Interviewer: What chemical problem does this site pose?

Designer: The target, a type II toxin-antitoxin system antitoxin of the MqsA family from Thermophilibacter provencensis, presents an exposed strand edge beside helices, with hydrophobic side chains among acidic ones. A binder must pay for the water it displaces. All structures and binding effects here are computed, not measured.

Interviewer: The target is: MFCPECGAELRETCETMREAYRGEEFFIEGIRHNQCDSCGEYMIDINDEVELTRRIHEEYARRHDLLSPAEIRSIRTSLGVSQKQFEVMLGVSSPTVSRWETGYMQQTLMADNLMRLVGQVPGAATLLMRRASVTPRKTPVIDFPPGPGASPAREA

The starting 74-residue minibinder is: MIKFKLNKPGLYYLSEEKNKLYYKRGKSELDEKARLVLVSLAILAQDMSPKETVESFKEDAEELLKDFGFEIIE

Folding the sequences together gives this model.
Amino acid sequence: MFCPECGAELRETCETMREAYRGEEFFIEGIRHNQCDSCGEYMIDINDEVELTRRIHEEYARRHDLLSPAEIRSIRTSLGVSQKQFEVMLGVSSPTVSRWETGYMQQTLMADNLMRLVGQVPGAATLLMRRASVTPRKTPVIDFPPGPGASPAREA
Amino acid sequence: MIKFKLNKPGLYYLSEEKNKLYYKRGKSELDEKARLVLVSLAILAQDMSPKETVESFKEDAEELLKDFGFEIIE
């Protein structure tokens, strides 16, 4: 494989990649890429970029104590709402919730705080559902003890 | 062959092979919009049916890039 900028032969490597994300540096090991040692550019298979992105998001979330994709899904499913309904409640565009729940996109701190309030503060989810005209598709699931902001949905 | 040159630093190319998509990355930090579009292209390529052609994928990829506001300059 040859560099499209300078024509030099690319070197396949898994050397540690230094990535900047949201004003922080991340050092990600073991991601396959094709390095041009002549001009400093590199090429990466798009599936390897997806993995690089997921690892950056995971480490960022760990550093900043953000909800994991699984935790976001758990909050949403315990409210009994679809991804689309959750987007309307939170005021985010489609398909943002799907991207958070898959790890393809990292939520902002503002969105993270909002989801924690919705999952933990009594009445918060009901307020947002009413404001957004959202009716849960299933009765909210409440673990023991009942979670904040979760409430039994009436049949309708 | 599928090739895109975008109006953003860090020029992006897609491979000519159906299951191998490559992009060229500049030395600059890749912003969140660009990362999201690359992930979206990867999902698009993974979801292609066996009956889709390379040209059909190219058309879908171009539409997706334009929806994200990138300009194709190649």
């Amino acid at each position: 494989m040859f560099c499209p900028e300078c024509g030099a032969e690319l070197r396949e490597t898994c050397e540690t990649m230094r990535e900047a994300y949201r004003g922080e540096e991340f050092f990600i090991e073991g991601i396959r890429h094709n390095q041009c040692d002549s001009c400093g550019e590199y090429m990466i298979d798009i599936n390897d970029e997806v993995e690089l992105t997921r690892r950056i998001h995971e480490e960022y979330a760990r550093r900043h104590d953000l909800l994991s994709p699984a935790e976001i899904r758990s909050i949403r499913t315990s409210l009994g709402v679809s991804q689309k309904q959750f987007e309307v409640m939170l005021g985010v565009s489609s398909p943002t919730v799907s991207r958070w729940e898959t790890g393809y996109m990292q939520q902002t701190l503002m969105a993270d705080n909002l989801m924690r309030l919705v999952g933990q503060v009594p009445g918060a989810a009901t307020l947002l559902m009413r404001r957004a005209s959202v009716t849960p598709r299933k009765t909210p699931v409440i673990d023991f003890p009942p979670g904040p902001g979760a409430s039994p949905a009436r049949e309708a | 062959m599928i090739k895109f040159k975008l109006n953003k630093p860090g020029l992006y190319y897609l491979s000519e092979e159906k299951n191998k998509l490559y992009y060229k990355r500049g030395k600059s930090e890749l912003d969140e919009k660009a990362r999201l579009v690359l992930v979206s292209l990867a999902i698009l390529a993974q979801d292609m049916s066996p009956k889709e052609t390379v040209e059909s994928f190219k058309e879908d990829a171009e539409e997706l890039l334009k929806d994200f506001g990138f300009e194709i300059i190649e």

Each variant mutates the baseline, the best binder so far. Binder S15 has no steady contact, while Y23 pairs backbones with target I44, packs against I44 and E49, and hydrogen-bonds to E49. Does S15R/Y23L sacrifice binding strength?

Designer: No, predicted strength improves, and this becomes the baseline. L23 keeps the pairing and packing, so tyrosine's hydrogen bond seems dispensable. R15 reaches target M43. Either mutation could be responsible.

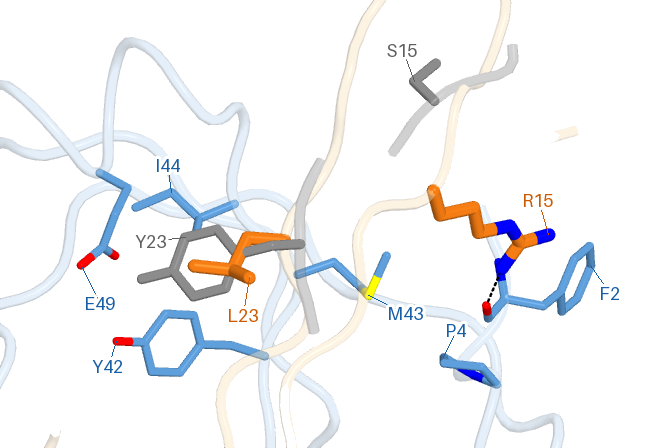
Y23L and S15R near target M43, I44 and E49, with old side chains gray, new ones orange and target residues blue. In every panel, a dashed line is a polar contact in that particular model; the text follows the consensus of the predictions, so the two can differ.

Interviewer: Binder E32 hydrogen-bonds to target Y21 and forms a salt bridge with R22; binder A42 touches target I46. Which direction does affinity move with E32Y/A42Y?

Designer: Sharply downward in the prediction, with no reliable bound arrangement. Lost charge or crowding at the alanine's site could explain it.

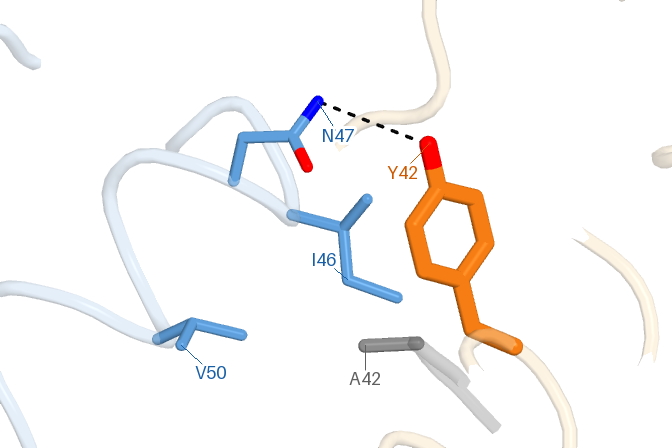
A42Y beside target I46, N47 and V50.

Interviewer: Binder L23 lies against target I44 and E49. Should I expect L23A to leave binding intact, or change it?

Designer: Expect a large change for the worse; the binder has no dependable placement. Tyrosine and leucine both cover this patch, and alanine is probably too small.

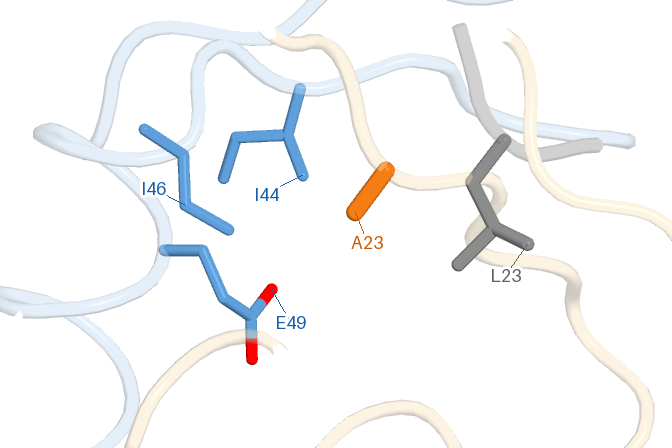
L23A with target I44, I46 and E49.

Interviewer: Binder V39, in the helix, touches target V50 and Y104. Does V39P sacrifice strength?

Designer: No, computed strength improves, and proline is carried forward. It keeps both partners, while contacts shift elsewhere: binder E29 gains target Y21, and binder Q46 loses target N47. Proline usually strains helices, and these contacts don't explain the gain.

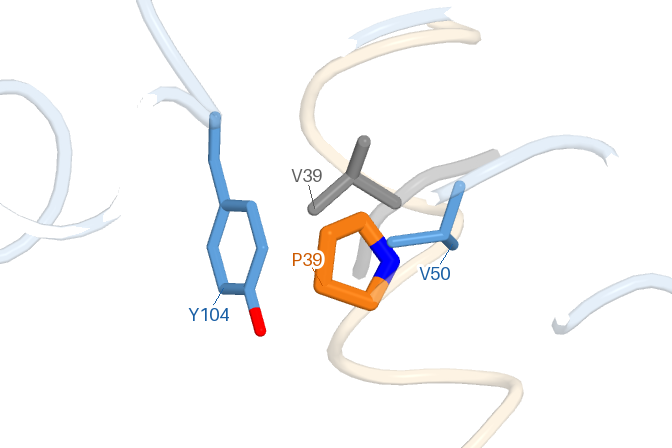
V39P beside target V50 and Y104.

Interviewer: Binder Y22 rests on target M1, I44 and D45, P39 on target V50 and Y104, and F70 has no steady partner. Where does affinity move with Y22S/P39V/F70H?

Designer: Steeply downward, as modelled, without a convincing complex. Lost packing or a disturbed binder fold is possible, but no single mutation can be blamed.

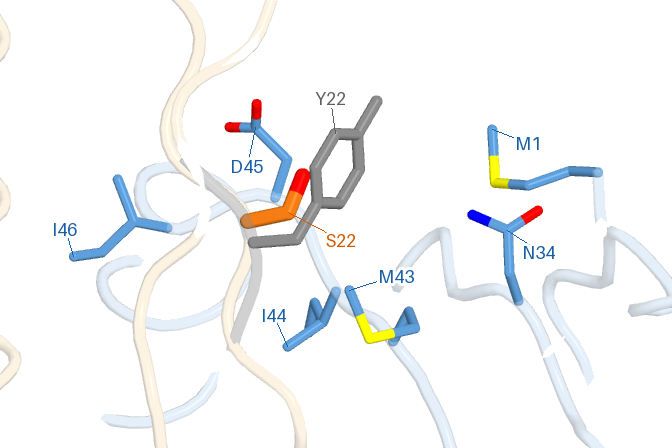
Y22S near target M1, I44 and D45.

Interviewer: Binder E16, A45 and Q46 now lack steady target contacts. Should I expect E16Y/A45F/Q46N to change binding?

Designer: Yes, for the better, by prediction, giving a new baseline. N46 hydrogen-bonds to target N47, while neither new aromatic makes steady contact. The shorter amide may fit well, though it isn't tested alone.

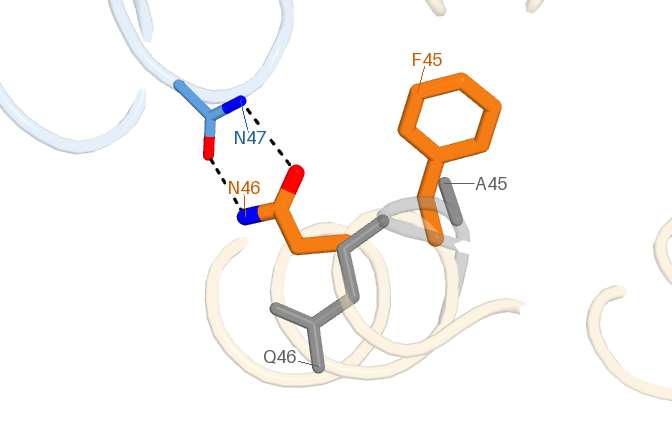
Q46N and A45F with target N47.

Interviewer: Binder E32 retains its salt bridge to target R22. Does E32L sacrifice strength?

Designer: Yes, predicted strength is sacrificed. Leucine finds no lasting partner, and binder L41 loses target I46. The arginine apparently favors an opposing charge.

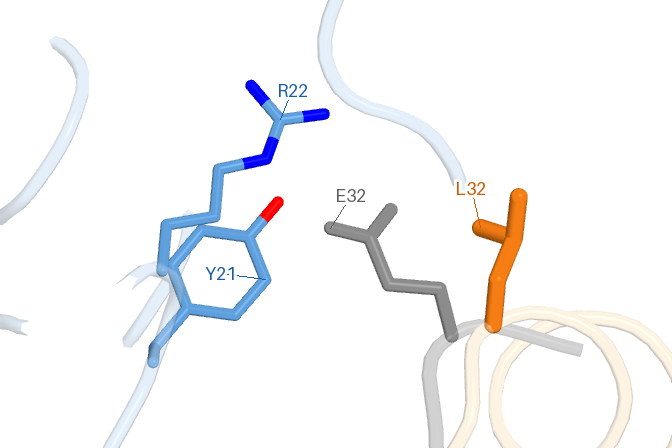
E32L near target Y21 and R22.

Interviewer: Binder E29 touches target A20, Y21 and the R22 backbone. Binder R35 hydrogen-bonds to target T53 and the A20 backbone and lies against Y21, and binder L38 touches target I46. Which way does affinity go with E29M/R35M/L38K?

Designer: Far downward, computationally. M29 disengages, M35 only packs against T53, and K38 trades I46 for bonds to target E49 and T53. The new salt bridge seemingly cannot repay the combined losses.

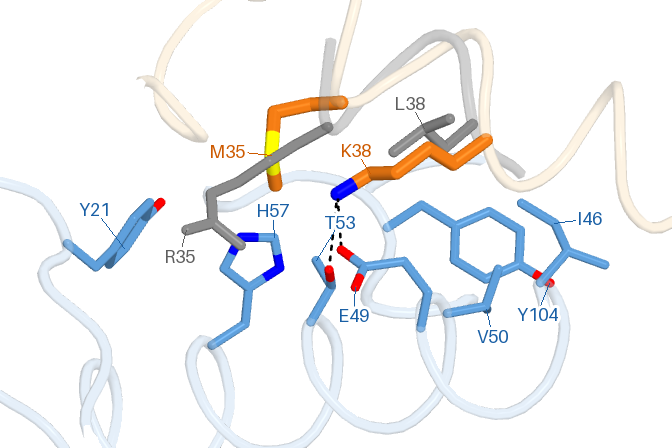
R35M and L38K among target Y21, I46, E49 and T53.

Interviewer: Binder K20 sits near the like charge of target R32, and binder G26 grazes target E41 and Y42. Should K20Y/G26M leave binding intact?

Designer: No, expect it to become much worse. The repulsion goes, but both new residues only brush the target, and binder R35 loses its bond to target A20. Perhaps the loop needs glycine's flexibility.

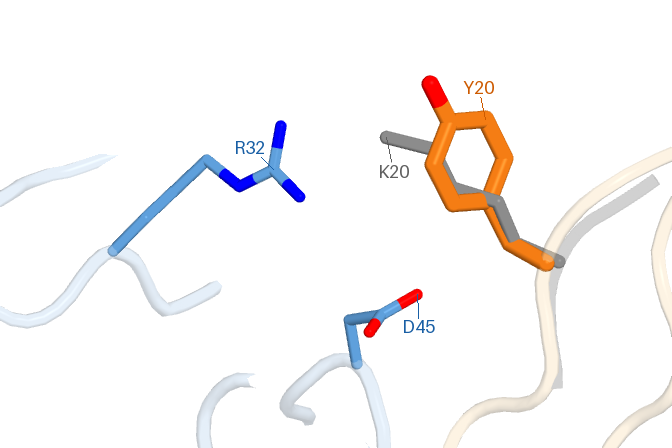
K20Y near target R32 and D45.

Interviewer: Binder Y22 covers target M1 and M43 through D45, E32 pairs with target R22, and P39 touches target V50 and Y104. Does Y22S/E32D/P39V sacrifice strength?

Designer: No, modelled strength improves, and this is the new baseline. D32 keeps the salt bridge and adds packing and a hydrogen bond with target Y21, which may help. S22 makes only glancing contact, V39 keeps proline's partners, and binder Y12 gains target E41. Y22S and P39V also appear in the earlier variant with F70H, so their effects must be read in context.

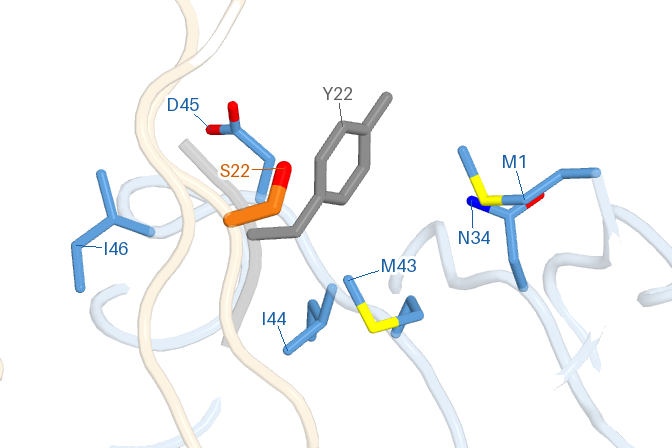
Y22S near target M43, I44, D45 and I46.

Interviewer: Binder N46 hydrogen-bonds to target N47. Where does affinity move with N46L?

Designer: Strongly downward, the prediction says. Leucine is similar in size but hardly reaches N47 and cannot make that bond, suggesting polarity matters here.

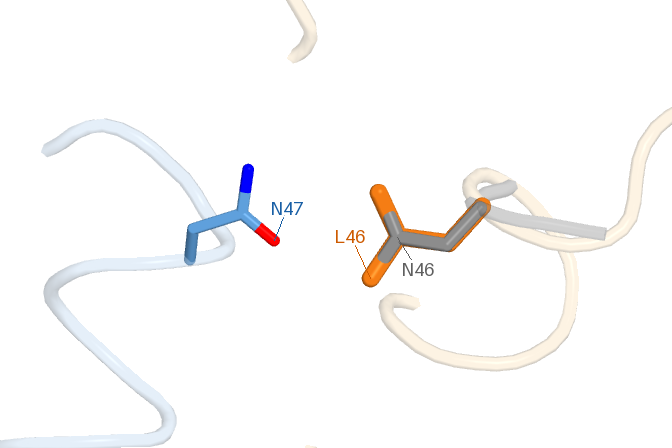
N46L beside target N47.

Interviewer: Binder L6 has no steady contact, S40 skims target R99, and I43 touches target Y104. Should I expect L6A/S40E/I43K to change binding?

Designer: Expect it to stay essentially intact; the baseline stands. E40 forms a salt bridge with R99, K43 still lies against Y104, and A6 has no partner. Binder Y12 loses target E41, so gains and losses may cancel.

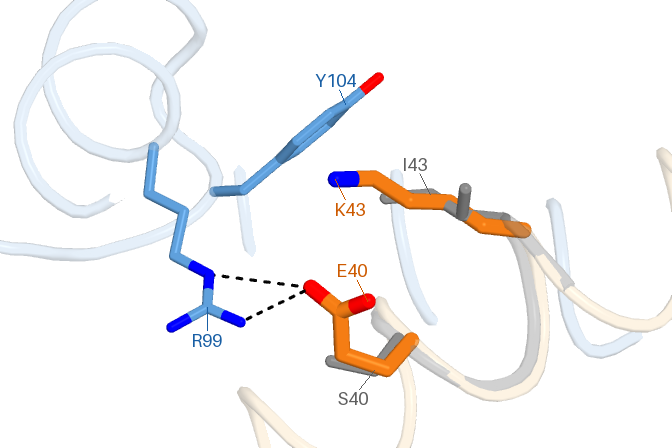
I43K and S40E with target R99 and Y104.

Interviewer: Binder K24 touches target P4 and M43 and pairs with E41. Binder R25 forms salt bridges with target E19 and E49, plus backbone and side-chain contacts with Y42. Does K24S/R25Y sacrifice strength?

Designer: Yes, computed strength falls. S24 hydrogen-bonds to E41, and Y25 to E19, Y42 and E49, but the salt bridges and position 25's backbone pairing disappear. Neutral donors seem poor substitutes beside these acids.

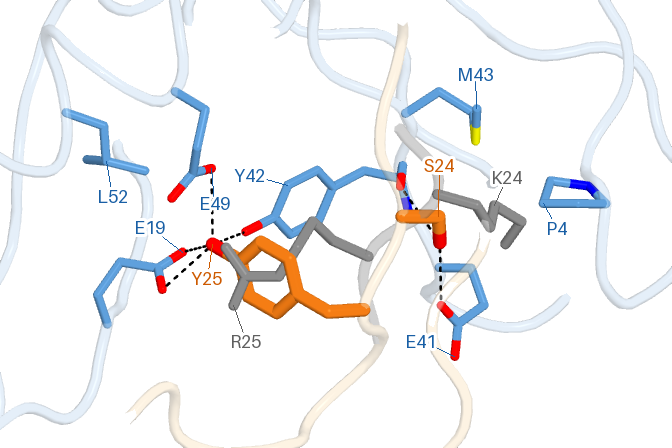
R25Y and K24S among target E19, E41, Y42 and E49.

Interviewer: Binder K27 touches target G40, V39 meets target V50 and Y104, and N46 bonds to target N47. Which direction does affinity take with K27R/V39A/N46D?

Designer: Downward, as predicted. R27 bonds to the backbone of target C39, while A39 and D46 keep the same partners. Thinner packing or added charge on an acidic surface might be the cost.

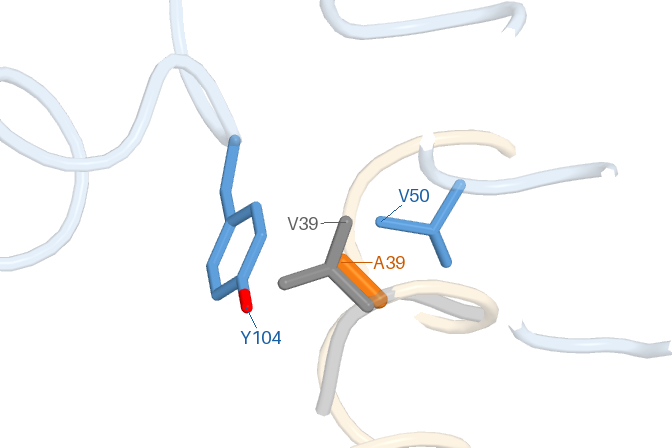
V39A beside target V50 and Y104.

Interviewer: Binder R25 spans target E19 and E49 while pairing with Y42. Should R25S alone leave binding intact?

Designer: No, expect a change for the worse. Serine preserves backbone pairing and packing with Y42 but loses both salt bridges. Together with the tyrosine variant, this points to arginine's charge and reach.

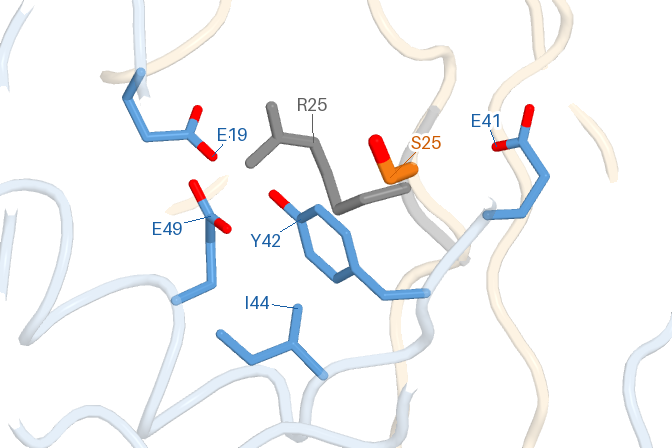
R25S near target E19, Y42 and E49.

Interviewer: Binder E29 contacts target A20 through R22, D32 holds target Y21 and R22, and L36 touches target R99. Does E29D/D32N/L36Y sacrifice strength?

Designer: Yes, predicted strength drops. D29 gains a salt bridge to target R18, and Y36 a hydrogen bond to R99, but N32 scarcely meets Y21 or R22. Losing that charge is a plausible cause, consistent with E32L.

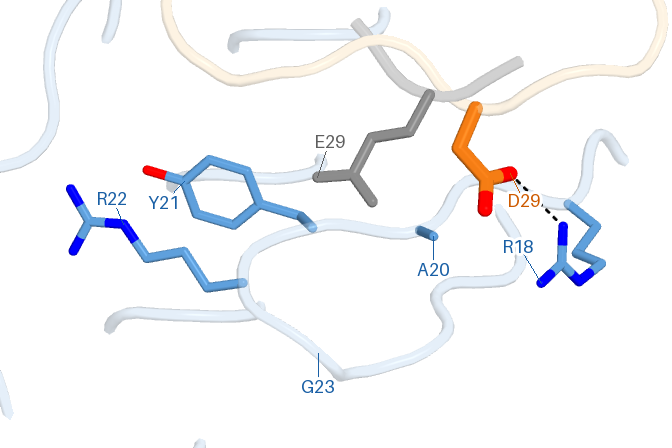
E29D near target R18, A20, Y21 and R22.

Interviewer: Which design comes out best?

Designer: The one carrying S15R/E16Y/Y22S/Y23L/E32D/A45F/Q46N, with valine restored at 39. It is predicted to bind far better than the start, through a confidently modelled interface.

Its sequence is: MIKFKLNKPGLYYLRYEKNKLSLKRGKSELDDKARLVLVSLAILFNDMSPKETVESFKEDAEELLKDFGFEIIE

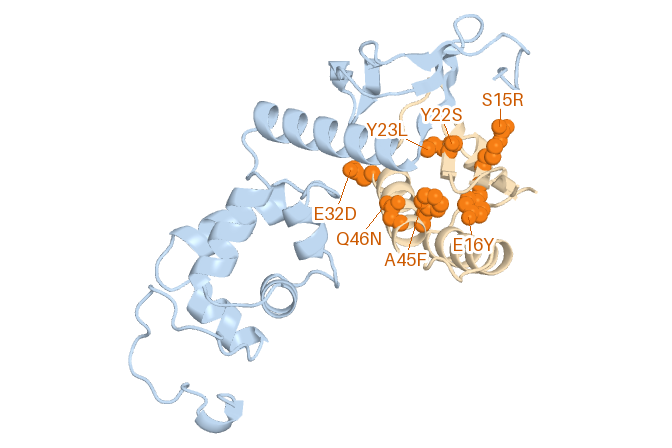
The final complex, with the target pale blue, the binder pale orange and side chains differing from the start as orange spheres.

Interviewer: What does this target want from a binder?

Designer: The predictions favor a strand whose positions 21, 23 and 25 pair backbones with target I46, I44 and Y42. They favor a substantial hydrophobic side chain at binder 23 and arginine at 25, between target E19 and E49. On the binder's helix, they favor an acid at 32 for target R22, asparagine at 46 for target N47, and valine or proline at 39 against target V50 and Y104.

With less certainty, since these change only in groups, they favor keeping binder K24, G26, E29, R35, L38 and a small residue at 42. They disfavor alanine at 23, neutral residues at 25 or 32, and leucine at 46. Extra salt bridges bring no predicted gain in the variants that give up established contacts.